A helical minibinder against the chemotaxis methyltransferase CheR

The starting design is a 63-residue minibinder that lays two helices against a helical face and nearby loops of the chemotaxis protein methyltransferase CheR from the PVC group. No experimental measurements are used here; all structures and binding effects are computational predictions.

The target sequence, which may be one domain of the protein, is: MDREQSGDTVTKAQESPSPSGHRLLVVDDNQDAADSLAMLLRLHGHEVRVAHSGQAALEATKAFNPGLIFLDIGMPGMDGFEVARRVRKTPGLEDVVLAALTGWGQQVDRRRTAEAGFDHHLVKPPDPKVVEGLRAGLKRREGQ

The starting binder sequence is: MSERLKETFKFFARLYKKTVKAVEDFLKNPEDEKLLKKVIERIEELSYFFYQLTKYMKKKFLN

Modelled complex:
């Protein structure tokens, strides 16, 4: 089922097709940073949405159902650790790939990010081509 | 040329204009640490975007 792109759209059932690895969410309170990454990812053929706060990220995740989230963990208010924990507690989103984005010079304990549910750690700004390696991680969802 | 690439060039132009504006603001008040930080941030973002766009275009059109 997840390896098929066919339109088995069992009508408007709430079970949407599994998120594809090319639906990406970029979360960063710095709007130009988020937009820059999103624009580059779109240029590389991905469908991308942006969110500028932790709360907006949670809402966008439910509405857009992304396969991969780039998530700035240093946001004010609801930080990226809290977003990651909430995503992991949401039924149906257990397989979303979470990539933590850290600012230059930030020290982030890999144990702490793993405990929050992040799959990857990247220093801002990431090369858009990293998605190819992160998409390889998406294969684990269905026994690629 | 794809519409995505056209939008990308338009976005580059906007980043460029924002960077120029930040430099102009800084030059009016060159002792303001926050304005200098803004200039550095704008230059860093513009440089990142420009570099990645150039890499994409070279691979797409010159290789």
């Amino acid at each position: 089922m997840d390896r098929e792109q066919s339109g088995d759209t069992v009508t408007k059932a709430q079970e949407s097709p599994s998120p594809s690895g090319h639906r990406l969410l970029v979360v960063d309170d710095n709007q130009d940073a988020a937009d820059s990454l999103a624009m580059l990812l779109r240029l590389h053929g991905h469908e991308v949405r942006v969110a500028h706060s932790g709360q907006a990220a949670l809402e966008a995740t439910k509405a857009f159902n992304p396969g991969l989230i780039f998530l700035d963990i240093g946001m004010p208010g609801m930080d990226g650790f809290e977003v990651a924990r909430r995503v992991r507690k949401t039924p149906g989103l257990e397989d979303v790939v979470l990539a933590a984005l850290t600012g230059w010079g930030q020290q982030v304990d890999r144990r702490r990010t793993a405990e929050a549910g992040f799959d990857h750690h990247l220093v801002k700004p990431p090369d858009p081509k990293v998605v190819e390696g992160l998409r390889a991680g998406l294969k684990r969802r269905e026994g690629q | 040329m794809s519409e995505r690439l056209k939008e990308t060039f338009k976005f580059f132009a906007r980043l460029y204009k924002k960077t120029v504006k930040a430099v102009e603001d800084f030059l009016k008040n060159p002792e303001d640490e926050k304005l200098l930080k803004k200039v550095i941030e704008r230059i860093e973002e513009l440089s990142y975007f420009f570099y990645q766009l150039t890499k994409y275009m070279k691979k797409k059109f010159l290789n």

The binder's first helix runs along target Asp35, Ser36, Met39, Arg42 and Leu43. Its second helix covers target Leu40 and reaches the stretch from Pro125 to Lys129. Binder Lys18 and Arg42 form salt bridges with target Asp32, and binder Lys55 pairs with target Asp127. Each mutant is made from, and compared with, the best design so far, called the reference.

The predicted effect of changing phenylalanine 11 to histidine and glutamine 52 to histidine is favorable. On the first helix, binder His11 keeps the phenylalanine's contacts with target Asp35, Ser36 and Met39 and adds a hydrogen bond to Ser36. On the second, His52 lies against target Leu40, Asp127 and Pro128, as the glutamine did. Binder Arg4 also gains a hydrogen bond to the backbone of target Arg42, while some packing elsewhere is lost. A ring that can hydrogen bond plausibly suits the partly polar surroundings of position 11, but neither change is tested alone. Both enter the reference.

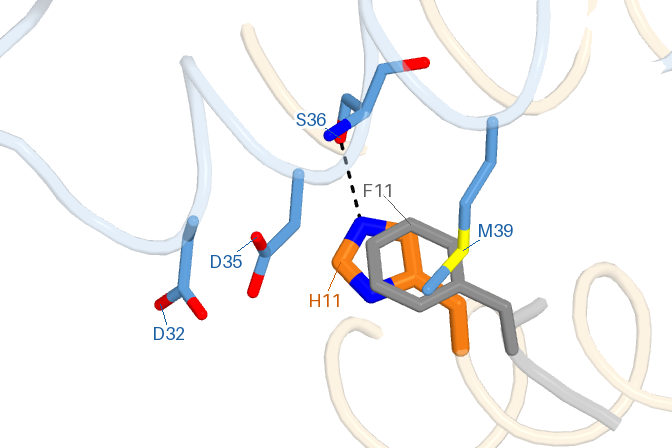
Phenylalanine 11 to histidine beside target Asp32, Asp35, Ser36 and Met39, with the old side chain gray, the new one orange and target residues blue. These views use one predicted model apiece and draw its polar contacts as dashes; the discussion ignores those that don't recur across predictions.

Changing glutamate 45 to isoleucine, on the second helix, improves predicted binding. The glutamate touched target Ala33 and hydrogen bonded to Ser36, whereas the isoleucine rests against target Asp32. Binder Glu41 gains a hydrogen bond to target Asn30. Removing a negative charge near Asp32 may be worth more than the lost bond to Ser36. This mutant becomes the reference.

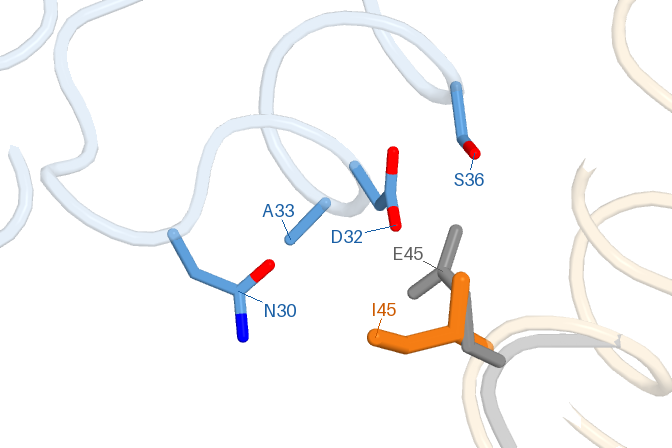
Glutamate 45 to isoleucine, with target Asn30, Asp32, Ala33 and Ser36.

With histidine 52 changed to valine, the binder is expected to attach less firmly. The short, branched valine still meets target Leu40 but no longer reaches Asp127 or Pro128, and binder Tyr48 loses contact with target Ser36. New packing by binder Arg4 and Tyr56 does not compensate. Position 52 appears to need enough length to span the gap, and His52 stays.

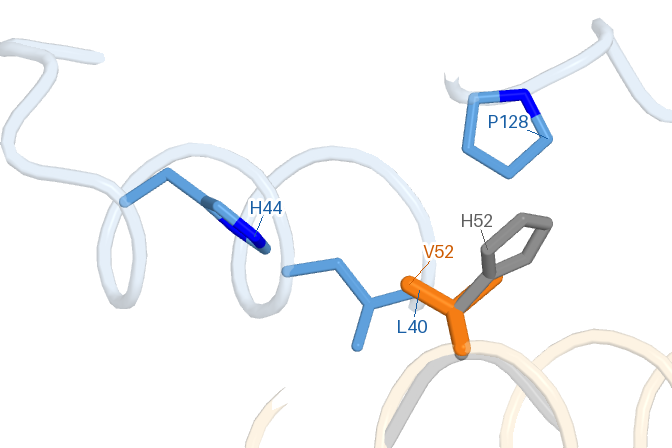
Histidine 52 to valine near target Leu40, His44 and Pro128, with the old binder laid onto the new pose.

The computed effect of isoleucine 45 to threonine is neutral. Threonine sits against target Asp32 just as isoleucine does. Because a smaller, polar side chain serves about as well, the earlier gain probably owes more to losing glutamate than to adding hydrophobic surface. The reference keeps Ile45.

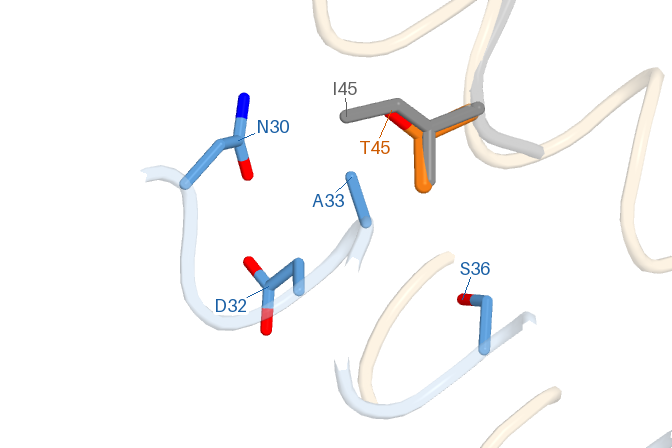
Isoleucine 45 to threonine, with target Asn30, Asp32, Ala33 and Ser36.

Changing threonine 8 to alanine, on the first helix, improves modelled binding. The threonine lay against target Leu43, while the alanine only grazes Leu43 and Met39. The contacts do not explain the gain, although alanine favors helix formation and spares this nonpolar patch a hydroxyl group. Ala8 is carried forward.

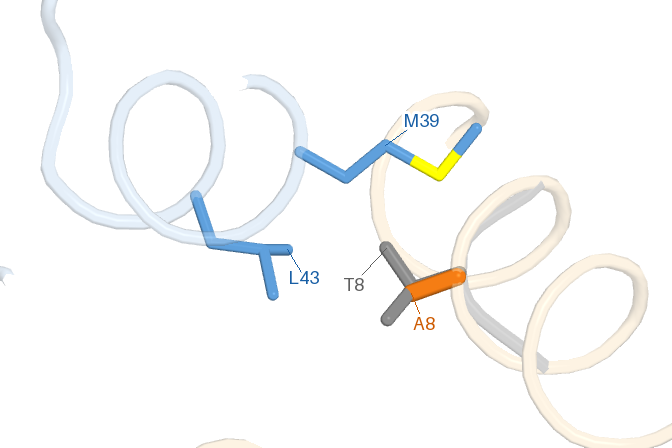
Threonine 8 to alanine beside target Met39 and Leu43.

With phenylalanine 49 changed to serine, the binder is predicted to hold less firmly. From the second helix, the phenylalanine ring covers target Ser36, Met39 and Leu40; serine offers only a hydrogen bond to Ser36. Binder Ala8, His11 and Ile45 pick up contacts, but these apparently cannot replace the ring's hydrophobic packing. Phe49 is retained.

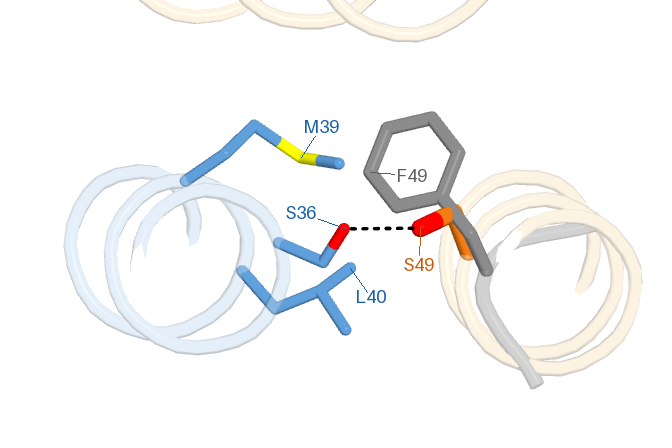
Phenylalanine 49 to serine, with target Ser36, Met39 and Leu40.

The predicted effect of arginine 4 to glutamate together with isoleucine 45 to alanine is neutral. Binder Glu4 still touches target Arg42 but lacks the arginine's hydrogen bond to its backbone. Ala45 makes no lasting target contact, and binder Glu41 loses its bond to target Asn30. Either these contacts matter little, or an acidic residue near target Arg42 offsets their loss. The reference is unchanged.

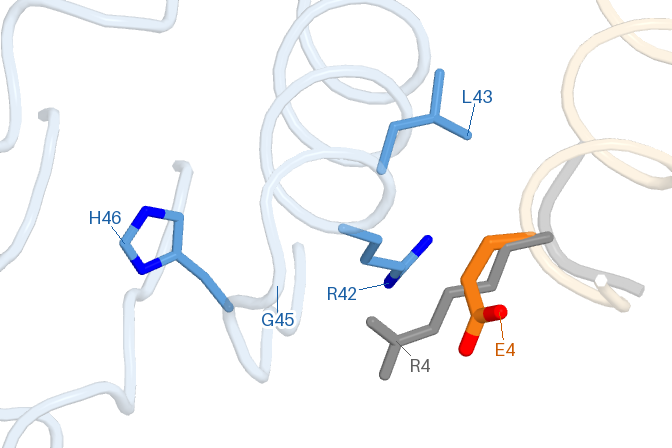
Arginine 4 to glutamate, with target Arg42, Leu43, Gly45 and His46.

Changing leucine 5 to phenylalanine and glutamate 7 to tryptophan reduces predicted binding. Binder Phe5 meets target Leu43 as the leucine did, and Trp7, like the glutamate, merely brushes target Met39. The added bulk on the first helix brings no new contacts, and the contacts leave the decline unexplained. Neither change is kept.

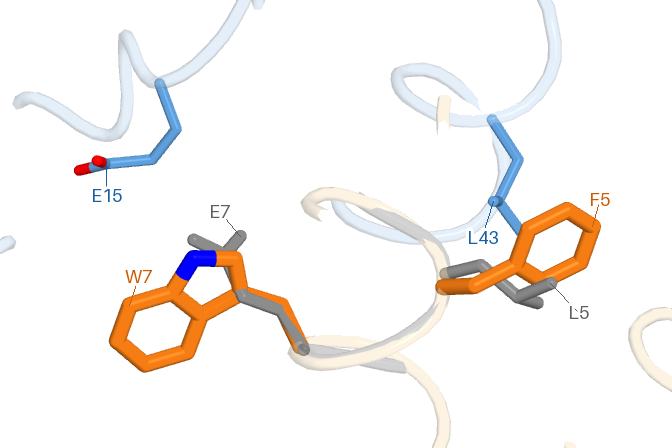
Leucine 5 to phenylalanine and glutamate 7 to tryptophan, with target Glu15 and Leu43 and the old binder laid onto the new pose.

Carrying glutamate 7 to valine and tyrosine 48 to isoleucine, the binder is expected to attach much less firmly. Binder Tyr48, on the second helix, lay against target Ser36, Leu40 and Pro125 and hydrogen bonded to the backbone of Pro126. Isoleucine, shorter and without a hydroxyl, retains only Pro125. Binder Val7 gains contact with target Met39, while Phe49 loses it. The missing tyrosine is the likelier cause, though the changes are not separated, and both are discarded.

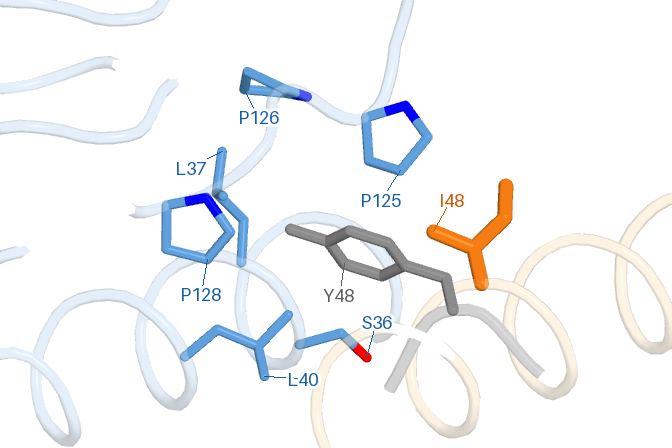
Tyrosine 48 to isoleucine, with target Ser36, Leu37, Leu40, Pro125, Pro126 and Pro128.

The modelled effect of histidine 52 to phenylalanine is neutral. The new ring touches the same target residues, Leu40, Asp127 and Pro128. Taken with the valine mutant, this suggests that reach matters more here than histidine's polar nitrogens. His52 remains in the reference.

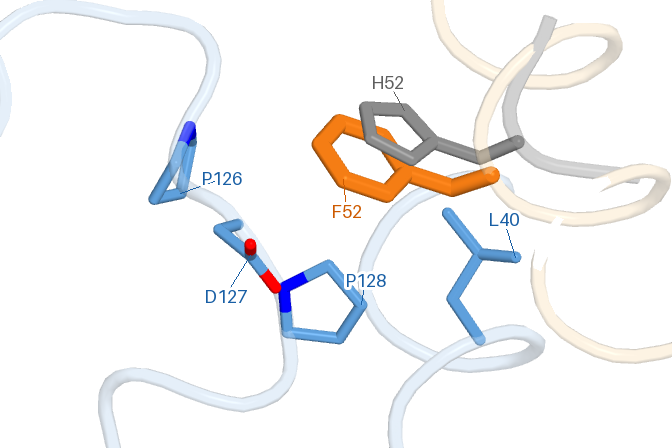
Histidine 52 to phenylalanine, with target Leu40, Pro126, Asp127 and Pro128.

Changing glutamate 44 to glutamine and tyrosine 56 to glutamine, both on the second helix, reduces computed binding. Binder Glu44 had no persistent target contact, and Gln44 only skims target Trp104. Binder Gln56 still meets target Leu43, but binder Leu5 no longer does. Poorer hydrophobic cover of Leu43 is a plausible cause, although a contribution from position 44 cannot be excluded. The pair is not adopted.

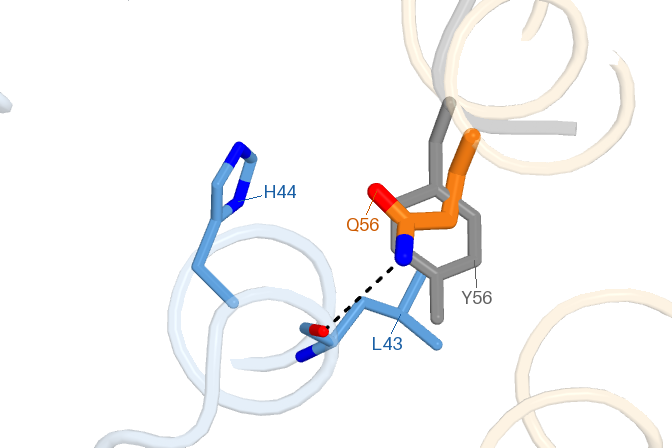
Tyrosine 56 to glutamine beside target Leu43 and His44.

With phenylalanine 49 changed to lysine, the binder is predicted to attach far less firmly. Lysine reaches target Ser36 and Leu40 but loses Met39, and binder His11 shifts its hydrogen bond from target Ser36 to Asp32. Placing a charge on this largely nonpolar patch, with no salt bridge to offset it, may explain why lysine costs more than serine. The reference keeps Phe49.

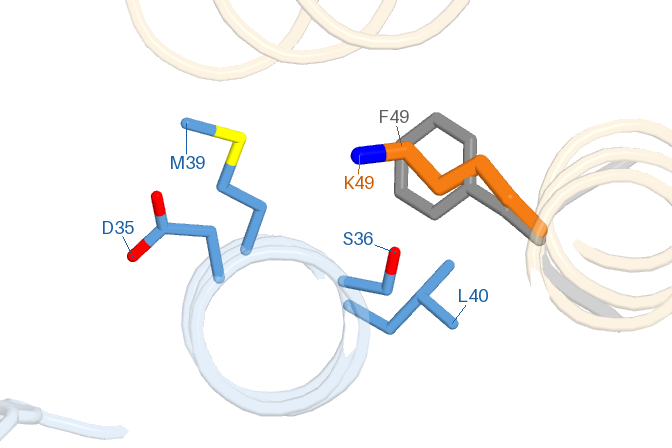
Phenylalanine 49 to lysine, with target Asp35, Ser36, Met39 and Leu40.

The predicted effect of phenylalanine 49 to glutamine with leucine 53 to valine is strongly detrimental. Binder Gln49 touches target Ser36 and Leu40 but, like lysine, misses Met39. Val53 stays as marginal to target Leu40 and Leu43 as the leucine was, and binder His11 gains a bond to the backbone of target Ser36. The result fits a need for nonpolar bulk at position 49, though valine, a weaker helix former than leucine, may add to the loss. Neither change is retained.

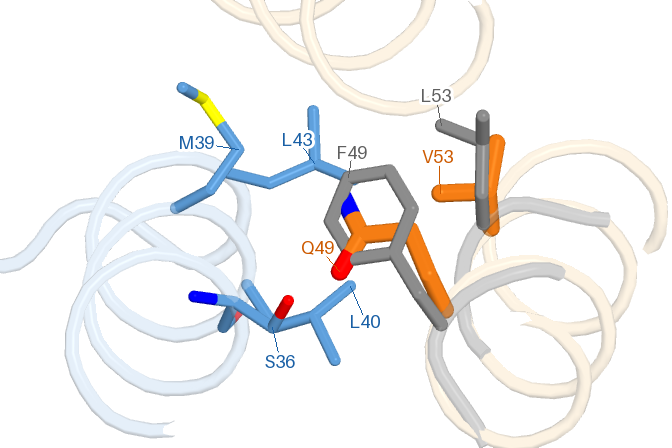
Phenylalanine 49 to glutamine and leucine 53 to valine, with target Ser36, Met39, Leu40 and Leu43.

Changing the binder's arginine 4 to glutamate and its arginine 42 to lysine improves predicted binding. Glu4 gives up the backbone hydrogen bond but now lies against both target Arg42 and Leu43. Binder Lys42 preserves the salt bridge to target Asp32, and binder Ile45 adds contact with target Ala33. Removing like-charge repulsion near target Arg42 may help, but Glu4 brought no net gain when paired with Ala45, so the credit cannot be assigned. Both changes enter the reference.

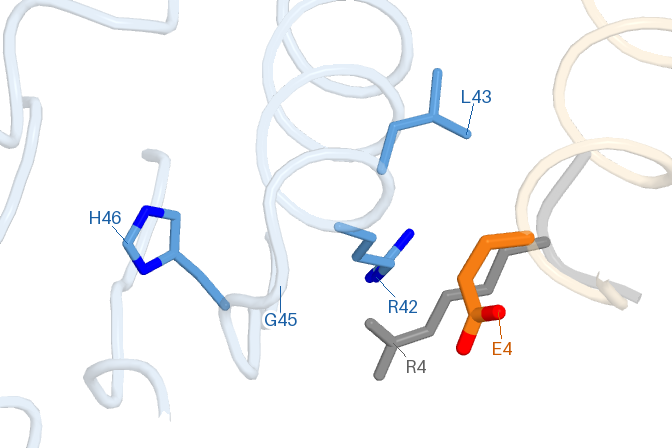
Arginine 4 to glutamate, with target Arg42, Leu43, Gly45 and His46.

With lysine 59 changed to arginine, the binder is expected to attach about as firmly as the reference. Both side chains place a positive charge from the second helix near target Lys129, so any repulsion presumably persists. Lys59 stays.

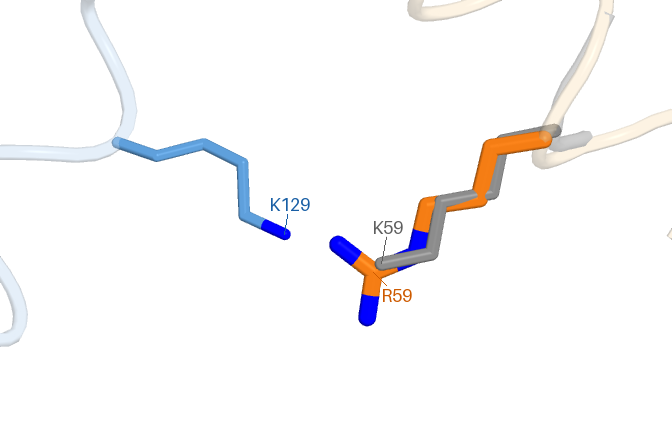
Lysine 59 to arginine near target Lys129.

The computed effect of phenylalanine 49 to asparagine with tyrosine 56 to leucine is strongly detrimental. Binder Asn49 touches and hydrogen bonds to target Ser36 but leaves Met39 and Leu40. Binder Leu56 keeps contact with target Leu43 and adds His44. As with serine, a polar bond seems a poor exchange for the ring, although the part played by Leu56 is unresolved. The reference is unchanged.

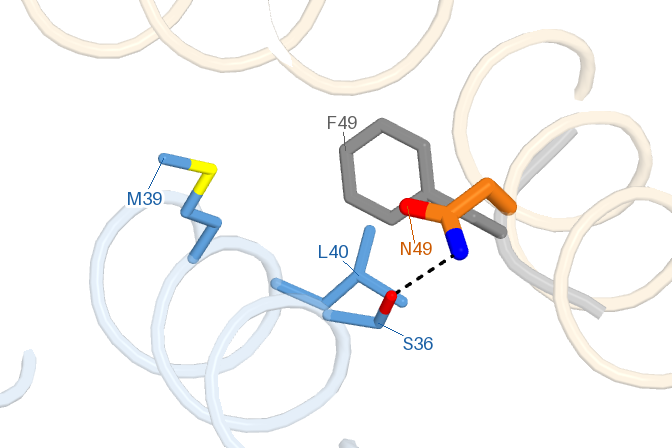
Phenylalanine 49 to asparagine, with target Ser36, Met39 and Leu40.

The best design overall carries Glu4, Ala8, His11, Lys42, Ile45 and His52. It is predicted to bind far better than the starting design, and its interface is modelled with confidence. Its sequence is: MSEELKEAFKHFARLYKKTVKAVEDFLKNPEDEKLLKKVIEKIEILSYFFYHLTKYMKKKFLN

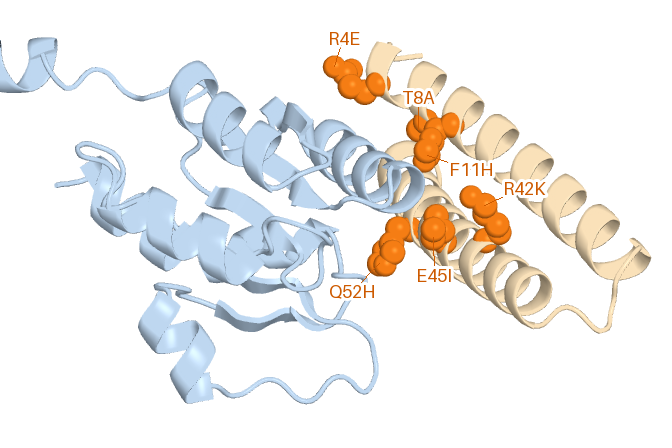
The whole final complex, with the target pale blue, the binder pale orange and side chains that differ from the start as orange spheres.

Against this target, the predictions favor an aromatic core on the binder's second helix: Phe49 over target Met39 and Leu40, Tyr48 reaching the backbone of target Pro126, and histidine or phenylalanine at position 52 spanning target Leu40 to Pro128. Target Leu43 is covered by binder Leu5, Tyr56 and a small residue at position 8, while binder His11 bonds to target Ser36. At the edges, the favored design sets lysines 18, 42 and 55 against target Asp32 and Asp127, with an uncharged residue at binder position 45. The predictions disfavor polar or charged side chains at binder position 49, a short one at 52 and glutamate at 45. On the weaker evidence of paired changes, they also argue against replacing Tyr48 or Tyr56 and against adding bulk at positions 5 and 7.